Variants of an antibody Fv against a clostridial transcriptional regulator

The target is a helix-turn-helix transcriptional regulator from Clostridium.

Target sequence: VRRGGDYLSSVIKAARNLRGYTQEDLAKCIGISTRTYGRKESNPDSFTVSEIKKIAEILNVEKEIFFKNKLTVKVI

Starting Fv, numbered sequentially along each chain: VH: QITLKESGPTLVKPTQTLTLTCTFSGFSMSDDGTVVSWIRQPPGKALEWLASIDDDDLKEYNPSLKSRLTVTKDTSKNQVVLTMTNMDPVDTATYYCARRNGKRFAYWGQGTLVTVSS VL: DIQMTQSPSSLSTSVGDRVTITCRASQDIIDFLAWYQQKPGKAPKLLIYDASSLQSGVASRFSGSGSGTDFTFTISSLQPEDVATYFCQQNMYLPPTFGQGTKLEIK

In silico complex, binder last:
């Protein structure tokens, strides 16, 4: 279990909640099952690049938050 | 039971800064998942979302207006405050605050008309 | 920004008639669409969310359908109290954006 993954999972969840989205809503947006989304949200390293780009666009967050190495985190 | 009410000036001169306060009851900004938003409507025109702030002090702004907007909250007073700089006559609109319930803007204040003119 | 285009811009019809209003999004928003009613001088009232789900407390004569880019709002039998402006709103992409509205009148 990676410490960076815990923070990223929290950032994704917070951004999703700010938009009022459920995990099902985000799963629908990126074309995967709700169960798969929940697993990936808990372990964000498992998102594909395409999924990251879509999530970043929908949640209005910088894609760099989702990449493992040399993440730049912007917190409002 | 949930109510929101906008307050602030009704007339502002061009270039001035507008400050509007949303005072609400029936919920608290300390309640998990609470989101309060500002939305405006120019006379006879479409609604335009401006900004949102949640219980964790996360904020979103309309990208086209972001440089002019600041949203803050005062949880102890049940208030959310919008500041919009460099007002122009095109910013004349009714300004609403609304509480979001999930994806829905289900609870709205009555709105306050702000006129920008010399 | 996602453009939301409504048709028609205004409509005049009779009590009891079926009313249909359409909304087109400039890109795919799946079913992330809401419909609101706004009477003069009042705040908007949410009627439909997720394209077709009826908000609690809203009369069953109101309905919505569609997905992707093309959406339809229907009043099955127009009542006098339904005179208002109706507009759609997408909530898939930031900023959430609204249609320009359809003004509904009774002739």
């Amino acid at each position: 279990v990676r410490r960076g993954g815990d923070y990223l999972s929290s950032v994704i969840k917070a951004a999703r909640n700010l938009r009022g989205y459920t995990q099902e809503d985000l799963a629908k947006c990126i074309g995967i099952s709700t169960r798969t989304y929940g697993r990936k949200e808990s372990n964000p390293d498992s998102f594909t690049v395409s999924e990251i780009k879509k999530i970043a666009e929908i949640l209005n967050v910088e894609k760099e938050i989702f990449f493992k190495n040399k993440l730049t985190v912007k917190v409002i | 039971q949930i109510t929101l009410k906008e307050s602030g000036p009704t007339l502002v001169k061009p270039t001035q800064t507008l400050t509007l306060t949303c005072t609400f009851s029936g919920f608290s900004m300390s309640d998990d998942g609470t989101v309060v938003s500002w939305i405006r409507q120019p006379p006879g025109k479409a609604l335009e979302w401006l900004a949102s702030i949640d219980d964790d002090d996360l904020k979103e702004y309309n990208p086209s207006l972001k440089s002019r907007l600041t949203v803050t909250k005062d949880t102890s007073k049940n208030q959310v405050v919008l500041t919009m700089t460099n007002m122009d006559p095109v910013d004349t609109a009714t300004y609403y605050c609304a509480r979001r319930n999930g994806k829905r803007f289900a609870y709205w204040g009555q709105g306050t008309l702000v006129t920008v003119s010399s | 920004d996602i453009q939301m285009t409504q048709s028609p811009s205004s409509l005049s019809t009779s009590v009891g008639d079926r009313v249909t209003i359409t909304c087109r999004a400039s890109q795919d928003i799946i079913d992330f669409l809401a419909w609101y009613q706004q009477k003069p001088g009042k705040a908007p009232k949410l009627l439909i969310y997720d394209a077709s789900s009826l908000q609690s407390g809203v009369a069953s004569r109101f309905s919505g359908s569609g997905s992707g880019t093309d959406f339809t709002f229907t009043i099955s039998s127009l009542q006098p109290e339904d005179v208002a402006t109706y507009f759609c709103q997408q909530n898939m992409y930031l900023p959430p954006t609204f249609g320009q509205g359809t003004k509904l009148e009774i002739k």

All structures and outcomes here are computed predictions rather than measurements, and real binding may differ.

The first mutant, L:D31H, makes the modelled interaction much weaker. (H: and L: mark the binder's heavy and light chains; target residues have no prefix.) In the starting design, the initial baseline, L:Asp31 of CDR-L1 forms a salt bridge with Lys28. With histidine, no reliable complex is predicted, probably because the lysine loses its negative partner.

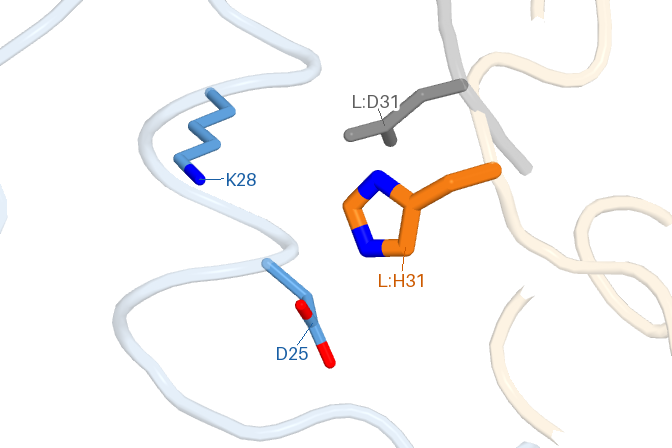
L:D31H near target Asp25 and Lys28, with the old side chain gray, the new one orange and target residues blue. In every panel, a dashed line is a polar contact in that particular model; some don't hold up in repeat predictions, and the text doesn't count them.

With L:N91D, in CDR-L3, the modelled interaction weakens. L:Asn91 makes a backbone hydrogen bond to Tyr21, which aspartate could in principle keep. The mutant's placement is nevertheless uncertain, suggesting that a negative charge is poorly accommodated here.

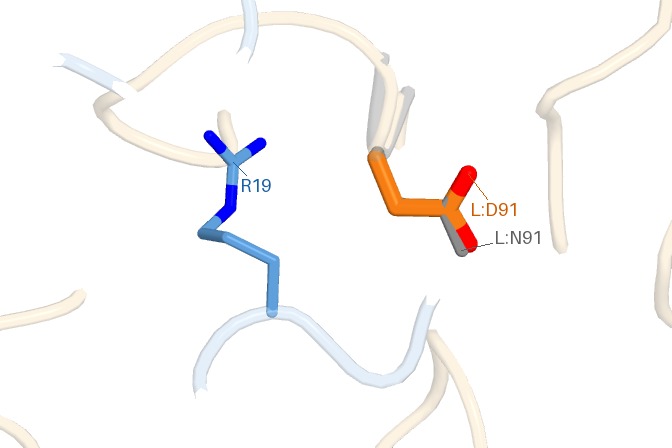
L:N91D beside target Arg19.

H:K59S, in CDR-H2, strengthens the modelled interaction and becomes the baseline. Lysine and serine both merely graze Leu18, so local contacts do not explain the gain. Elsewhere, L:Asp31 now packs against Lys28.

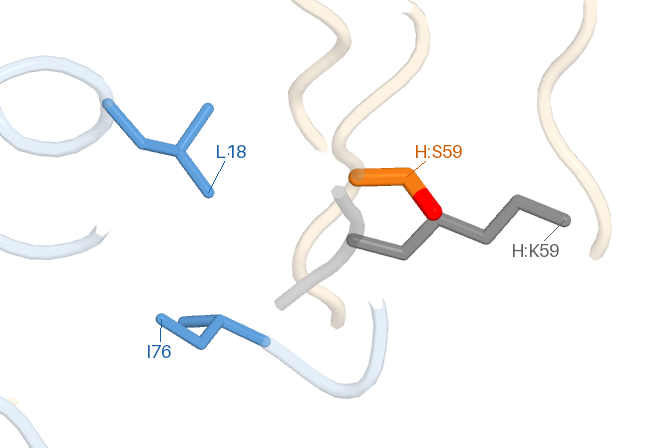
H:K59S with target Leu18 and Ile76.

The triple mutant H:D54G/H:E60N/H:K103E has a far weaker modelled interaction. In the baseline, H:Asp54 and H:Glu60 of CDR-H2 rest against Leu18, and H:Glu60 pairs with Arg19. H:Lys103 of CDR-H3 lies along Tyr21 and Asp25, with a salt bridge to Asp25 and a main-chain hydrogen bond to Gly20. The mutant cannot be placed reliably. Charge reversal beside Asp25 is a plausible cause, but its effect is not isolated.

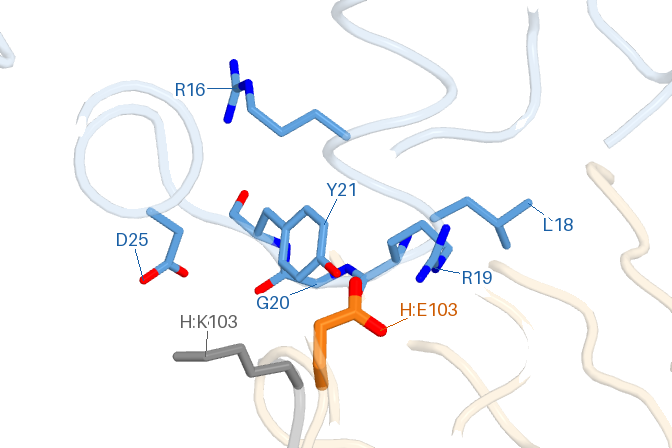
H:K103E, laid onto the earlier design's pose, near target Gly20, Tyr21 and Asp25.

L:F32L sharply weakens the modelled interaction. The phenylalanine, in CDR-L1, covers Tyr21 and the helical residues Asp25, Lys28 and Cys29. Leucine yields no dependable arrangement, which suggests that this patch needs a broad, flat surface as well as hydrophobicity.

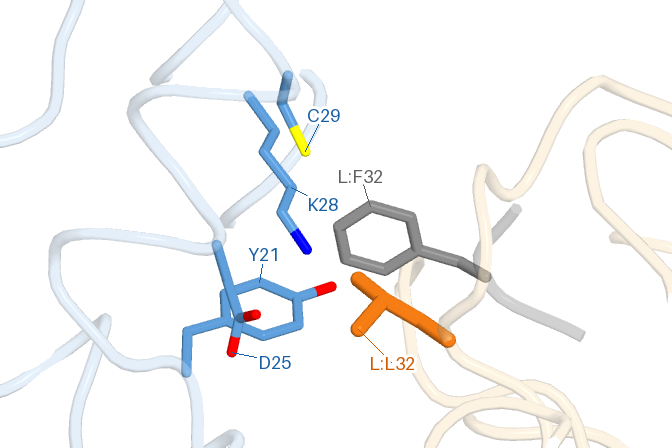
L:F32L among target Tyr21, Asp25, Lys28 and Cys29.

Under H:R100Q, the modelled interaction is much weaker. H:Arg100 reaches from CDR-H3 to hydrogen-bond with the Leu18 backbone and lie against Arg19. Glutamine leaves the Fv's position unresolved; being shorter and neutral, it may reproduce that bond poorly.

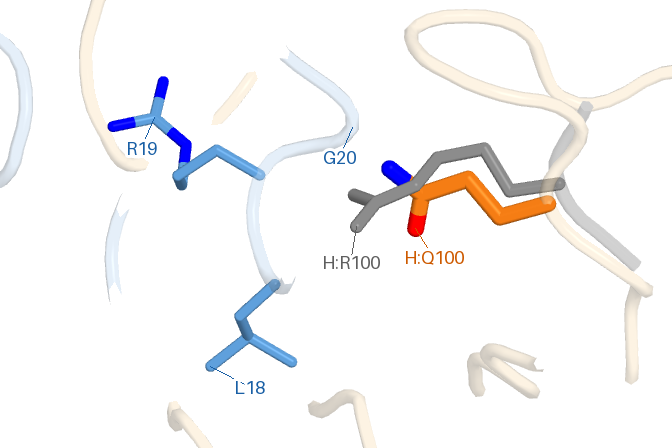
H:R100Q near target Leu18, Arg19 and Gly20.

Combining L:F32H/L:Y93W/L:L94F greatly weakens the modelled interaction. Besides replacing the phenyl ring over Tyr21, it alters CDR-L3, where L:Tyr93 hydrogen-bonds to Lys54 and contacts Glu57 and Ile58, and L:Leu94 touches Arg19 and Asn60. No convincing complex emerges. A more polar ring, a lost hydroxyl and extra bulk could each contribute.

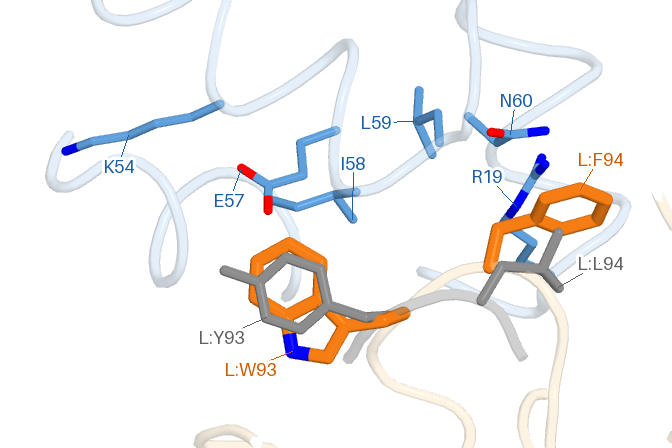
L:Y93W/L:L94F near target Arg19, Lys54, Glu57, Ile58 and Asn60.

L:P96Y leaves the modelled interaction essentially unchanged. The CDR-L3 proline has no consistent target contact, whereas tyrosine packs against Arg19 and hydrogen-bonds to it. L:Asn91 and L:Met92 also gain backbone hydrogen bonds to Arg19. However, H:Glu60 loses its salt bridge to that arginine, and L:Phe32 loses touch with Lys28. Gains and losses appear to cancel, and the baseline stays.

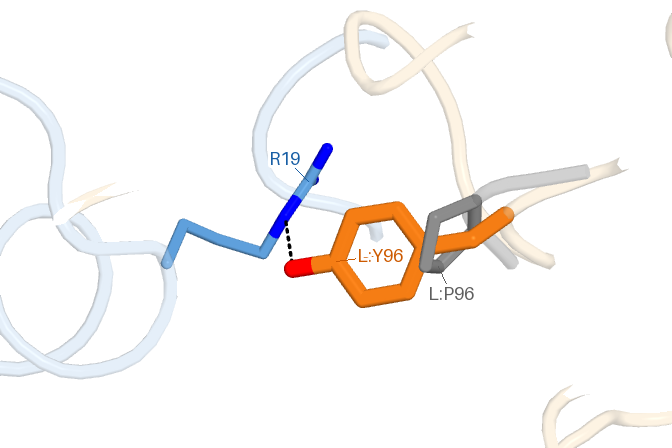
L:P96Y beside target Arg19.

With H:D57Q, the modelled interaction gets weaker. Neither side chain at this CDR-H2 position steadily touches the target, so the contacts leave the loss unexplained.

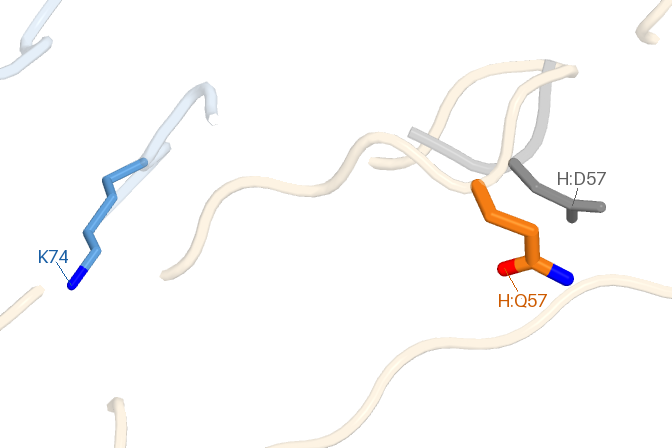
H:D57Q with target Lys74.

H:K103W makes the modelled interaction far weaker. Lysine offers both a slender chain against Tyr21 and a positive charge for Asp25. Tryptophan is bulky and cannot form the salt bridge, either of which may explain why the Fv finds no clear orientation.

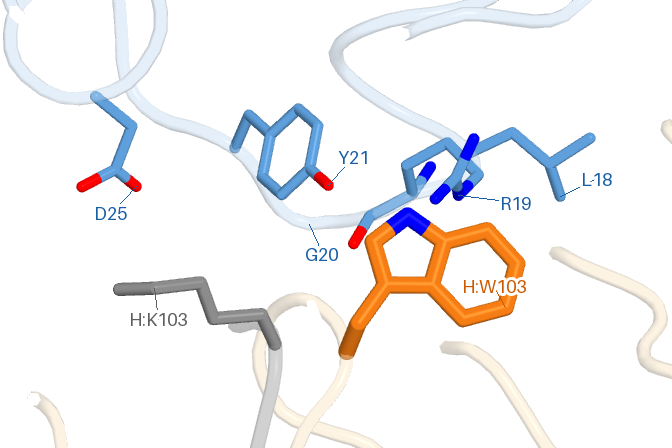
H:K103W, laid onto the earlier design's pose, near target Gly20, Tyr21 and Asp25.

L:M92D results in a much weaker modelled interaction. The CDR-L3 methionine packs against Cys29 and makes a backbone hydrogen bond to Tyr21. Aspartate gives no trustworthy complex, plausibly because burying a carboxylate at a nonpolar contact is costly.

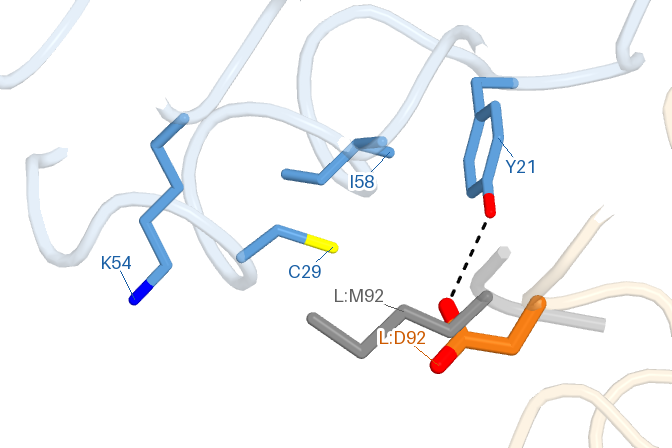
L:M92D among target Tyr21, Cys29, Lys54 and Ile58.

For H:E60A/H:R100Q/H:K103R, the modelled interaction is weaker. H:Ala60 touches Leu18 and Val75 but cannot pair with Arg19, and H:Gln100 bonds to the backbone of Arg19 instead of Leu18. H:Arg103 keeps the Asp25 salt bridge but brings its charge near Lys28. L:Met92 gains a backbone hydrogen bond to Arg19, while L:Asp31 stops packing against Lys28. The loss is milder than with H:R100Q alone, so that substitution's cost seems to depend on context.

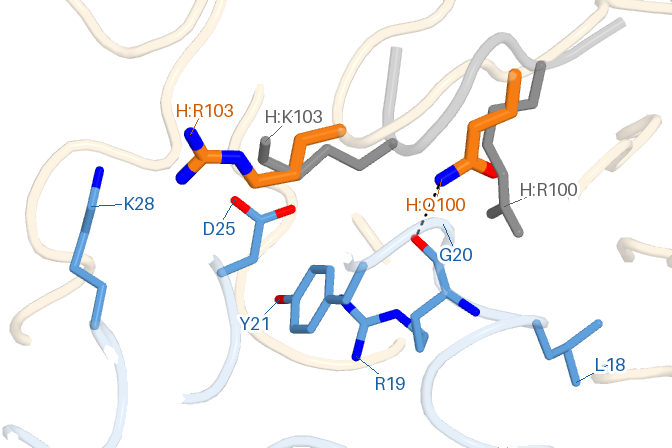
H:K103R/H:R100Q near target Leu18, Arg19, Tyr21, Asp25 and Lys28.

With L:Y93D, the modelled interaction weakens greatly. Aspartate lacks both the ring that rests on Glu57 and Ile58 and the reach of the hydroxyl that bonds to Lys54. It may also repel Glu57, though the mutant's geometry is too uncertain to tell.

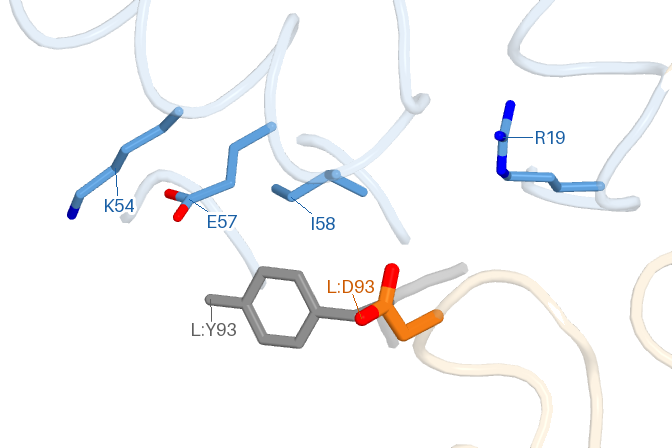
L:Y93D near target Lys54, Glu57 and Ile58.

L:D31S leaves the modelled interaction much weaker. The aspartate both packs against and pairs with Lys28, and without it the complex is ill defined. Small serine fares like histidine, pointing to charge rather than size.

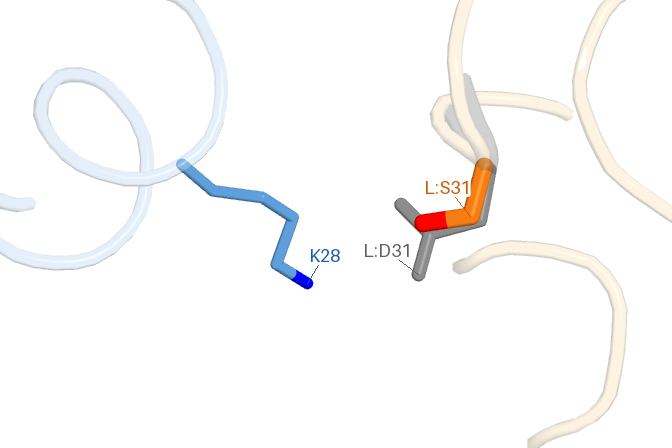
L:D31S beside target Lys28.

With H:D54N/H:S59K/L:P96Y, the modelled interaction gets stronger, giving a new baseline that restores H:Lys59. H:Asn54 keeps the contact with Leu18, which H:Leu58 now joins and H:Lys59 only brushes. L:Tyr96 and the L:Met92 backbone again bond to Arg19, while the H:Glu60 salt bridge and the contact of L:Phe32 with Lys28 disappear. The effect of H:D54N is not isolated, so the gain belongs to the combination.

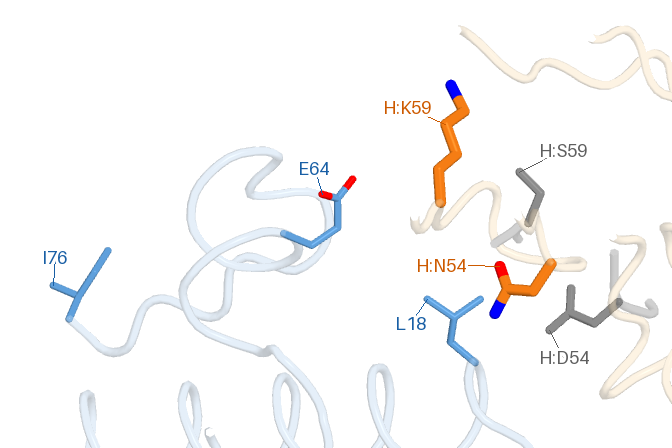
H:D54N/H:S59K with target Leu18, Glu64 and Ile76.

H:R104N, in CDR-H3, strengthens the modelled interaction and is carried forward. Neither residue makes a lasting target contact, so the interface offers no direct explanation.

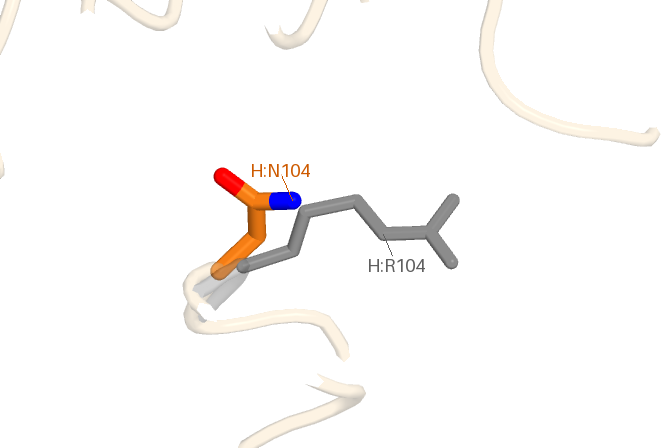
H:R104N, with no target residue close enough to draw.

L:Y96W weakens the modelled interaction. Tryptophan still lies against Arg19 but makes no hydrogen bond to it, and L:Asn91 and L:Met92 lose theirs too. The H:Glu60 salt bridge returns and H:Lys103 gains a main-chain bond to Gly20, while L:Asp50 approaches the like-charged Asp25. The tyrosine hydroxyl probably helps hold Arg19 against CDR-L3.

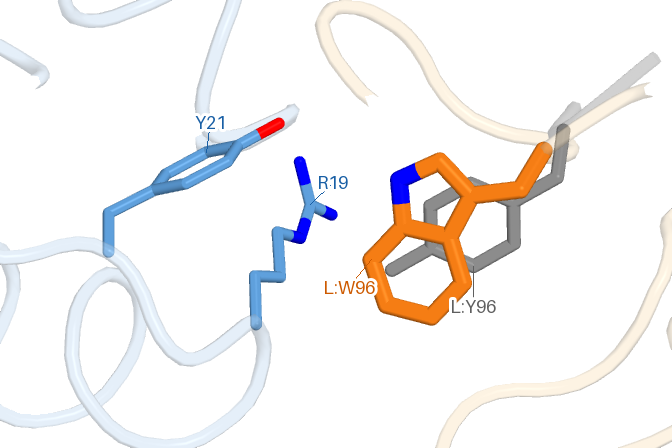
L:Y96W near target Arg19 and Tyr21.

The best design carries H:D54N/H:R104N/L:P96Y, and its modelled interaction is much stronger than that of the start.

Final sequence: VH: QITLKESGPTLVKPTQTLTLTCTFSGFSMSDDGTVVSWIRQPPGKALEWLASINDDDLKEYNPSLKSRLTVTKDTSKNQVVLTMTNMDPVDTATYYCARRNGKNFAYWGQGTLVTVSS VL: DIQMTQSPSSLSTSVGDRVTITCRASQDIIDFLAWYQQKPGKAPKLLIYDASSLQSGVASRFSGSGSGTDFTFTISSLQPEDVATYFCQQNMYLPYTFGQGTKLEIK

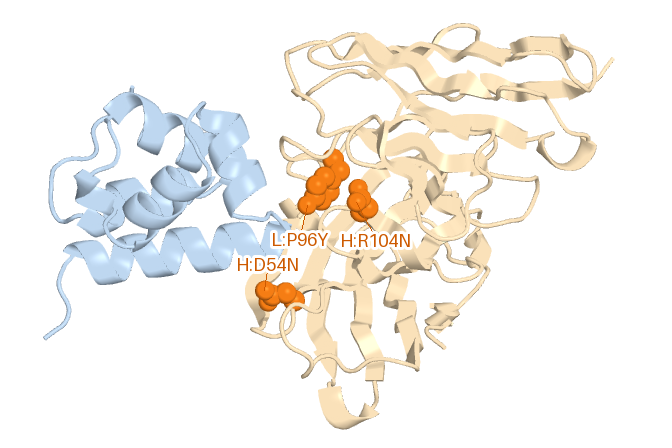
The final complex, with the target pale blue, the binder pale orange and side chains that differ from the start as orange spheres.

The predictions favor a binder that surrounds the stretch from Leu18 to Tyr21 and complements the charges on the neighboring helix. That means aspartate at L:31 for Lys28, lysine at H:103 for Asp25, and arginine at H:100 for the backbone of Leu18 and Arg19. They favor L:Phe32 and L:Met92 around Tyr21 and Cys29, and L:Tyr93 against Lys54, Glu57 and Ile58. Tyrosine at L:96 suits Arg19 better than tryptophan, though its introduction accompanies a gain only in combination with H:Asn54 and H:Lys59. Asparagine at H:104 and aspartate at H:57 are preferred without steady contacts. The changes to avoid are acids at L:91, L:92 or L:93, a smaller side chain at L:32, and loss of the charge pairs with Asp25 and Lys28.